# A minibinder against a Streptomyces CGNR zinc finger protein

The target is a zinc finger CGNR domain-containing protein from Streptomyces, possibly one domain of it: MTTSTATTDLRTITTLWPALQDTLDGLGTQSWPPAGRADLLRALDTRDADEVETDRRRAVLRRAAERSPEQIGTVNAPIDLRVYDTMRLVETTLVHLADTLAPQITRPAISHAPADWETRGWTAVDRALRNQCADDEQADPRRWRYVGLRTAEYAAGWLDARVRGMAGPFWMLTAAQLHHVEQVAAGCRDRVERALDLVTQERILDQPCSCGGRIVLRTGAGAPPMARCAGCERLWTMADTAAA

The starting design is a 75-residue minibinder: MAFLDYSPEDWKEYLWSLREAAPESEKGRELGKEFERDLKEFLEALEAGDDARVEAASERMIAIYRAFSEELQRQ

Backbone model:
């Protein structure tokens, strides 16, 4: 089976997603989750998942509407806002794609086995199988909808399963549908990678330099990892540190 | 192996869905007949333990299922 670029891109999004989340959590006492969100979620934890997700979406949309469009598109927003906006855009985009695709590719419920079943060469065991499938499919009123979690990671996994043709109540994607998923996945991956490039991550190593100074490891921003002593300015590159 | 991890029961369900959804077009009817023929070959090959025939039949059924999905979207 030849691997689609969509599979690669969707899995890359999923792999990188925790790093974006960690960036926001590292700033969360000041910016993420927004003040009051944790209290809101506690108040809502007795409701079903659809109700909780709907209220969460309303809250996020209300906060986004409070920001000036000119500030979002034309100035250097704080890094936490840019990472947040990227995560919301990618998540909304992937979930919307799943919402749109599911009804296009879900096969209709089958009917029960016809009266002439055995004259067509099928067995009583096959009749029972078909009738069970028909009962299960006809009993599920949500089968036409995307019913997965409304998160970027879940939606990316669901889309990857459809691209790979994993078993389920689905037709195969047409070439046009596959191409559309590939375009969206590539755009989302690009946005995730650009958001990570904006974040410079610094970490102080436990071992001090021989001069006694603090060693600062810098990663991100699209650059290879490097470390620098704040005291004597000695540098280590990836080649210097990869032997361990 | 080039085929997806489908059970014989999955393949039977796909055949039944394909035959019920088949458009009135000649192409849709021919795809249904071809799929059913390949499913019989798959089941025979599976019983015989002939992995090469199982894989070949599976590849043909996947191709037919994809072609049928395309035919549906032509509407």

Binder helix 1 lies across target W122, D126, L129, R130 and C133, and reaches the loop bearing R107, I110 and S111. Binder helix 3 follows the target stretch from F170 to A175, while the binder's N-terminal loop sits by G165 and A167. Residues numbered above 100 are always the target's, and the rest are the binder's unless stated otherwise.

Every structure and every effect on binding here is a prediction model's presumably reasonable guess, and none has been measured. Each round makes substitutions in the template, the best design up to that point, and is compared with it.

## Helix 1 and the W122 patch

Round 1 is L15->V + E36->R. L15 in helix 1 rests against target W122, which E36 in helix 2 only grazes. The variant is a far poorer predicted binder, and the model cannot place it reliably. Valine is shorter than leucine and less suited to a helix, so it may cover the tryptophan less well, but the charge reversal at 36 could also be responsible.

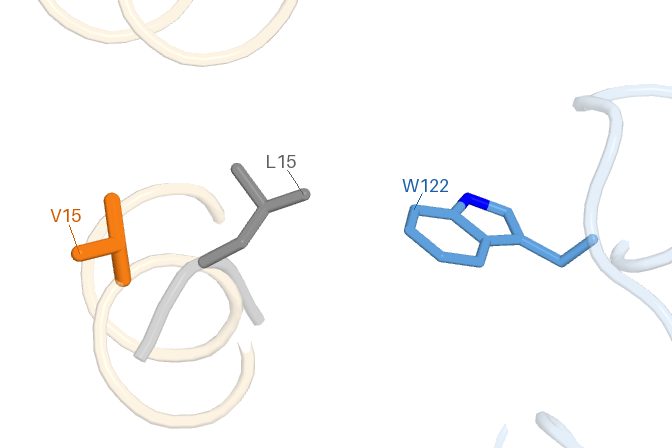
L15->V beside target W122, with the variant laid onto the template's pose; in close-ups the old side chain is gray, the new one orange and target residues blue. These views use one predicted model apiece and draw its polar contacts as dashes; the text goes by what most predictions agree on, which may be fewer bonds.

Round 2 tries E13->A + L18->A, both in helix 1. E13 forms a salt bridge with target R107 and touches C133, but also sits near the like charge of E137. L18 brushes W171. The pair ranks much lower, with no trustworthy binding arrangement. Alanine may leave too little surface at 13, or the loss of leucine may loosen the binder's own packing.

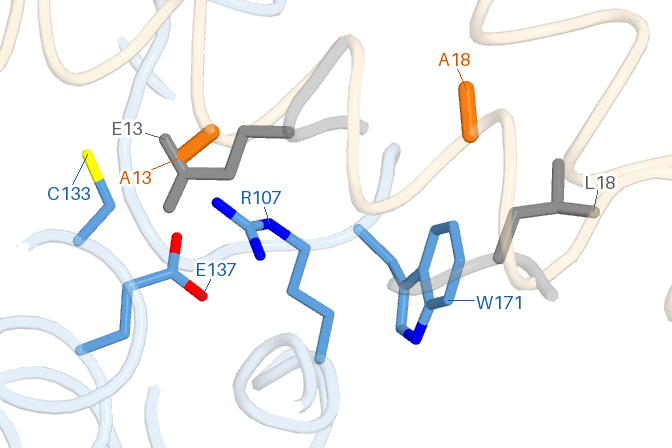
E13->A + L18->A, with target R107, C133, E137 and W171.

In round 3 the only substitution is W16->E. This helix 1 tryptophan nestles among target W117, W122, D126, L129 and R130. The change is predicted to be severely damaging, and no dependable complex emerges. Glutamate probably fails to replace the ring's broad nonpolar surface, and it would bring a negative charge close to D126.

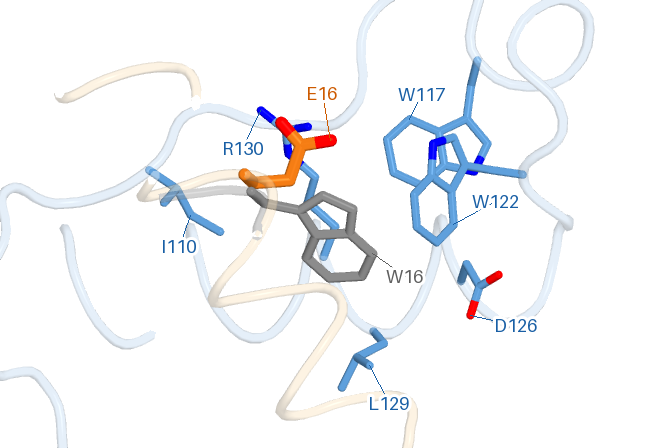
W16->E laid onto the template's pose, with target I110, W117, W122, D126, L129 and R130.

Round 4 combines Y6->F + K12->Y + E20->Y. Y6 hydrogen-bonds to the target backbone at G165 and touches A167. K12 lies against W122 and pairs with D126. E20 touches I110, hydrogen-bonds to the side chain and backbone of S111, and forms a salt bridge with R130. Predicted affinity is far lower, and the binder's placement becomes uncertain. Each substitution removes a hydroxyl or a charge with a target partner, so any of them could contribute.

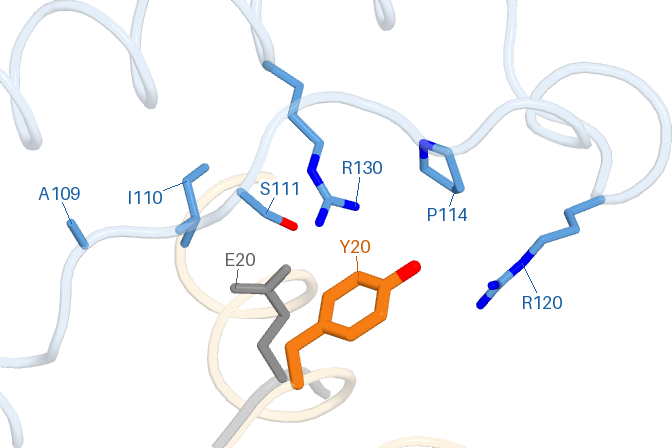
E20->Y laid onto the template's pose, with target A109, I110, S111, P114, R120 and R130.

Round 5 makes K12->R + E13->H + L39->M. K12 and E13 hold the salt bridges to D126 and R107, and L39 in helix 2 skims W122. This design ranks worse. R12 lies against L129 instead of pairing with D126, H13 hydrogen-bonds to E137, and M39 has no lasting target contact. Elsewhere, E9 leaves L129 and W16 leaves W117, while Y6, S69 and Q73 gain contacts. The lost salt bridges plausibly outweigh those gains; even though it keeps the charge, arginine does not take over the lysine's role here.

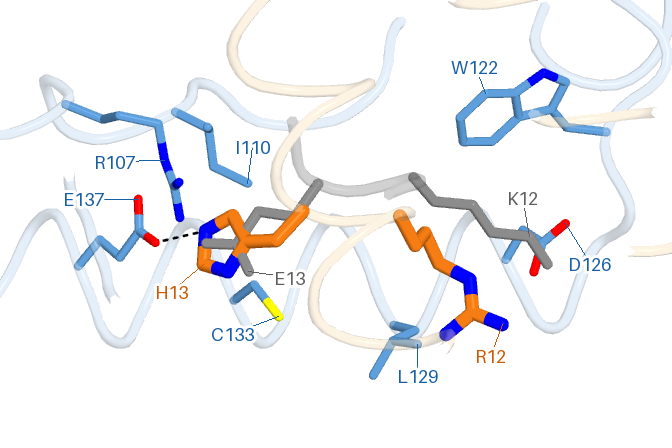
E13->H + K12->R, with target R107, I110, W122, D126, L129, C133 and E137.

## Around R107 and S111

Round 6 tests Y14->N alone. The tyrosine, in helix 1, hydrogen-bonds to the target backbone at G168. The result is a better predicted binder and becomes the template. N14 hydrogen-bonds to R107, S17 gives up its own bond to that arginine, and R66 gains one to the L173 backbone. A compact amide may simply fit beside R107 better than a large ring, offering its oxygen to the positively charged group.

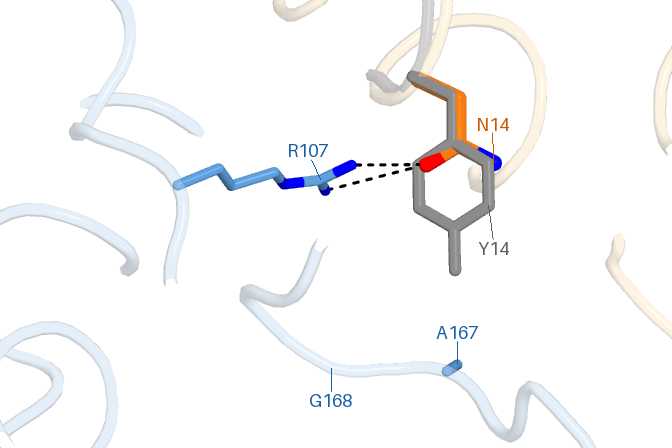
Y14->N, with target R107, A167 and G168.

Round 7 brings E20->V + E36->R + L72->F. E20 engages I110, S111 and R130, E36 is at the fringe of W122, and L72 in helix 3 leans on W171. The combination ranks far worse, and the model finds no convincing way to dock it. Valine can make none of the glutamate's polar bonds, which is a likely cause, although the other substitutions cannot be cleared.

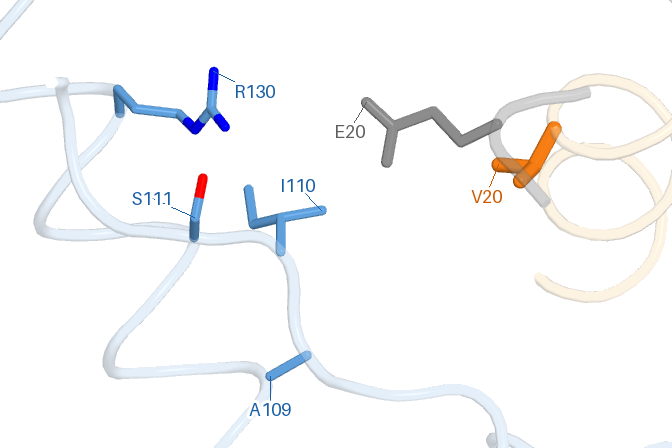
E20->V, with target A109, I110, S111 and R130.

Round 8 is S17->Q + I62->Y. In the template, S17 sits against R107 and I62 in helix 3 against M172. Predicted affinity is lower. Q17 hydrogen-bonds to R107 and E137 and reaches I110 and W171, and Y62 still touches M172, but Y65 loses its bond to the F170 backbone. The larger side chains may nudge helix 3 out of position, at a cost the added contacts do not repay.

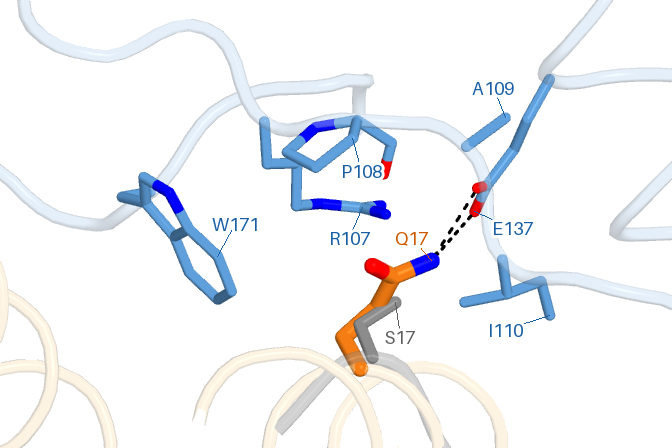
S17->Q, with target R107, P108, A109, I110, E137 and W171.

Round 9 joins E9->D + S17->G + E70->V. E9 in helix 1 touches L129, S17 touches R107, and E70 in helix 3 lies against T174 and hydrogen-bonds to the A175 backbone. The set is predicted to be tolerated, with no real gain, so the template stays. D9 keeps L129, G17 and V70 make only glancing contacts, and S69 picks up W171. E13 and N14 lose their bonds to R107, but E13 also escapes the repulsion of E137, so losses and gains may cancel.

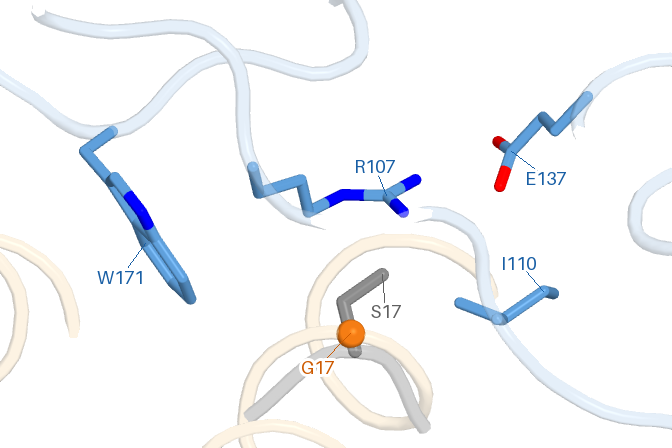
S17->G, with target R107, I110, E137 and W171.

Round 10 applies K12->R + L15->Y + E20->K along helix 1, where K12 pairs with D126, L15 covers W122 and E20 bonds to S111 and R130. The variant ranks much lower and sits on the target in a different way. R12 and Y15 have no consistent partner, and K20 lies against C133. A lysine in the old position would face the positive R130, which may help drive the rearrangement.

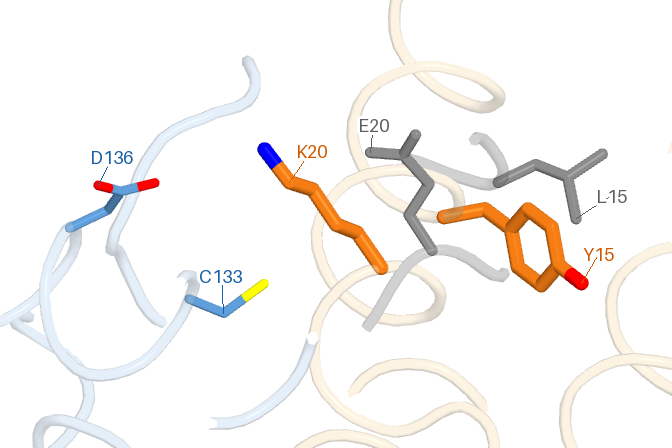
E20->K + L15->Y, with the old binder laid onto the new pose and target C133 and D136 drawn.

## The W171 face and the N-terminal loop

Round 11 changes helix 3 with F68->W + E70->D. F68 rests on target W171, and E70 meets T174 and the A175 backbone. This is a far poorer predicted binder. It shifts on the target, neither new residue keeps a stable contact, and L15, Y65 and R66 lose interactions with W122, R107 and L173 respectively. Since valine at 70 was tolerated in round 9, the bulkier ring at 68 is the likelier culprit, though it is not tested alone.

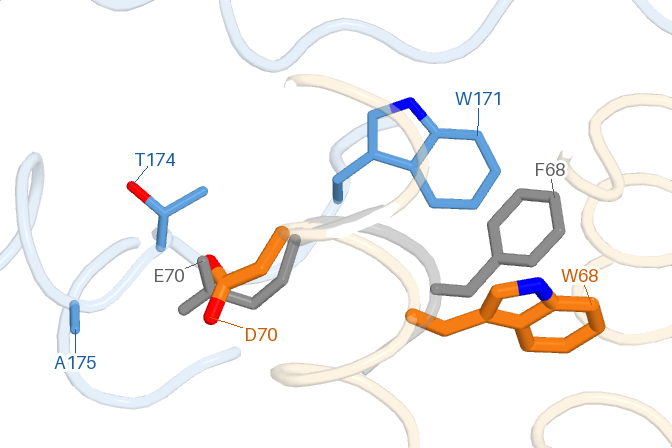
E70->D + F68->W, with target W171, T174 and A175.

Round 12 is D5->F + E13->M + I62->V. D5 in the N-terminal loop has no regular target partner, E13 pairs with R107 while lying against C133 and the like-charged E137, and I62 touches M172. The design ranks higher and is the new template. M13 settles against I110 and C133, F5 still lacks a steady partner, and V62 only grazes M172 and the target's M1. F3 and Y6 gain contact with G165, while E20 loses I110 and R66 its bond to L173. Methionine plausibly removes the repulsion while filling space that alanine would leave empty, but the credit belongs to the set.

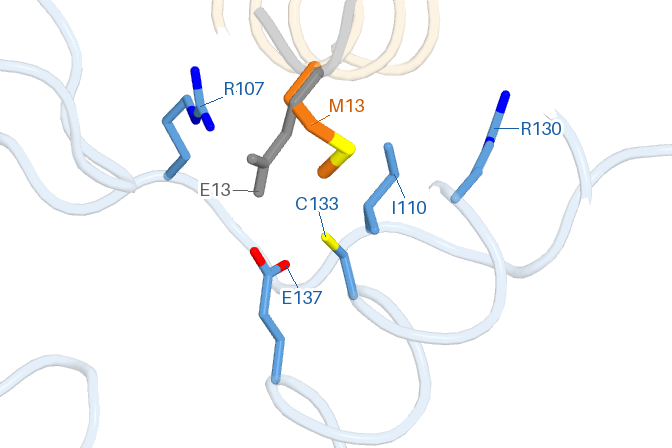
E13->M, with target R107, I110, R130, C133 and E137.

Round 13 tries A2->D + A21->F. A2 in the loop is just within reach of target M1 and R164, and A21 in helix 1 sits against W171. Together they are predicted to be heavily damaging. D2 forms a salt bridge with R164, F21 touches P108, I110 and W171, and S17, E20 and V62 gain contacts. However, F3 leaves G165, N14 loses R107 and L15 leaves W122. A ring in place of a methyl group may pry helix 1 out of its seat, though the contacts alone do not explain so large a drop.

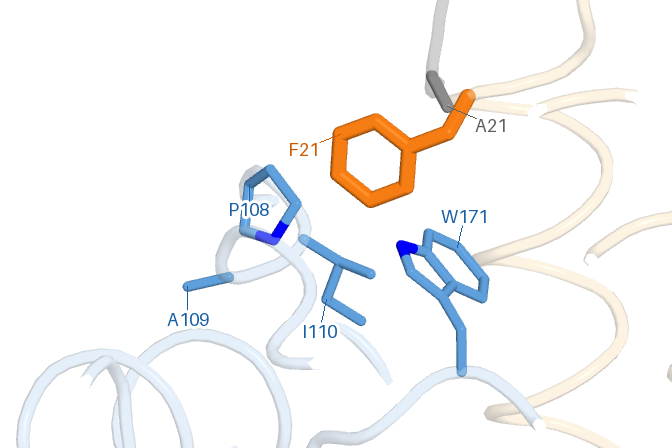
A21->F, with target P108, A109, I110 and W171.

Round 14 makes E41->L in helix 2, where the glutamate has no persistent target contact. Predicted affinity is essentially unchanged, and the template is kept. The leucine does not engage the target either, as expected for a position away from the interface.

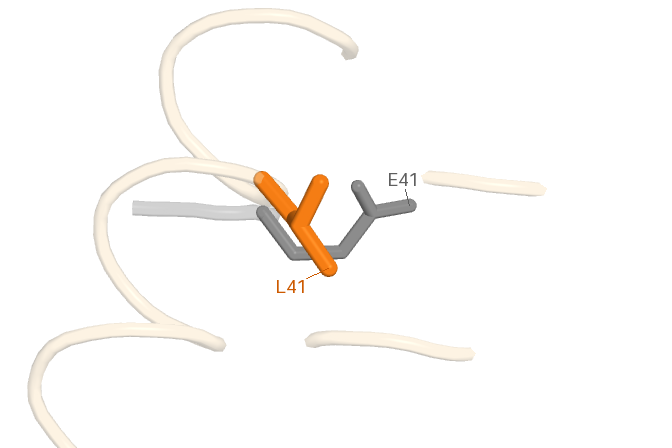
E41->L, with no target residue close enough to be drawn.

Round 15 pairs E9->V + L72->V, at residues that touch L129 and W171 respectively. The variant ranks better and takes over as the template. Both valines keep those partners. S69 and Q73 now also meet W171 and E20 regains I110, while F3 leaves G165. Valine at 9 offers a nonpolar match for the leucine, and a smaller residue at 72 may let helix 3 close in on W171. Either or both could account for the gain.

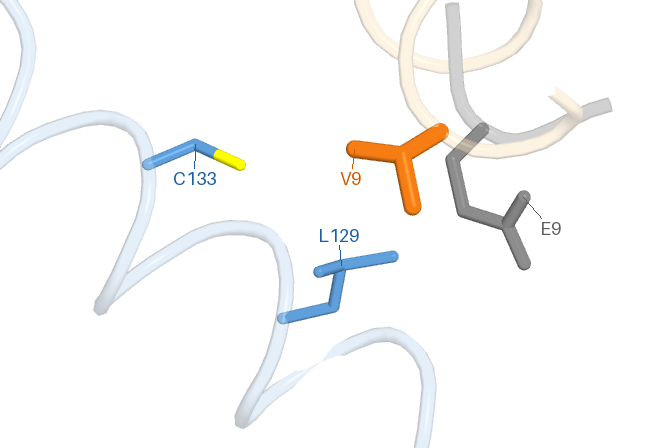
E9->V, with target L129 and C133.

Round 16 is S17->F + R66->M + S69->R. S17 hydrogen-bonds to R107, R66 lies along M172, and S69 touches W171 and M172 and bonds to the M172 backbone. The design ranks far lower, with no credible placement on the target. Both serines sit close against the target, so large replacements probably crowd the interface, but the individual effects are unknown.

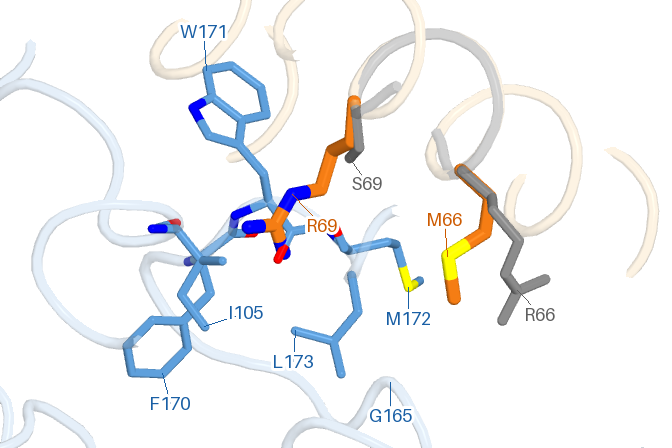
S69->R + R66->M laid onto the template's pose, with target I105, G165, F170, W171, M172 and L173.

## The resulting design

The best design overall comes from round 15 and carries D5->F + E9->V + E13->M + Y14->N + I62->V + L72->V: MAFLFYSPVDWKMNLWSLREAAPESEKGRELGKEFERDLKEFLEALEAGDDARVEAASERMVAIYRAFSEEVQRQ

It is a far better predicted binder than the start, and its interface is modelled with confidence. In this complex F5 and Y6 also touch target M166, D10 forms a salt bridge with R142, and Q73 hydrogen-bonds to Q177.

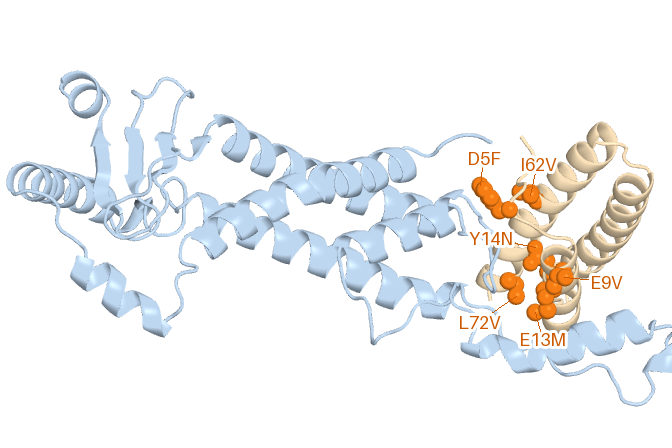
The whole final complex, with the target pale blue, the binder pale orange and side chains that differ from the start as orange spheres.

## What the target wants

On helix 1, the predictions favor tryptophan at 16, set among target W122, D126, L129 and R130; this is the one residue whose replacement alone causes a large predicted loss. They also favor glutamate at 20 for S111 and R130, and lysine at 12 for D126, although these are only ever changed in combination. A small amide at 14 suits R107. Nonpolar side chains appear to suit 9, against L129, and 13, against I110 and C133. The best design retains Y6 for the G165 backbone, and L15.

On helix 3, the favored arrangement has Y65 and F68 against target W171, with Y65, S69 and Q73 hydrogen-bonding to the F170 and M172 backbone, and compact valines at 62 and 72.

The predictions argue against losing the ring at 16 or the acid at 20, and against adding bulk near R107, W171 and M172. Every variant with a larger residue at 17, 21, 62, 68, 69 or 72 ranks lower, always with other substitutions present, and sometimes despite making new contacts.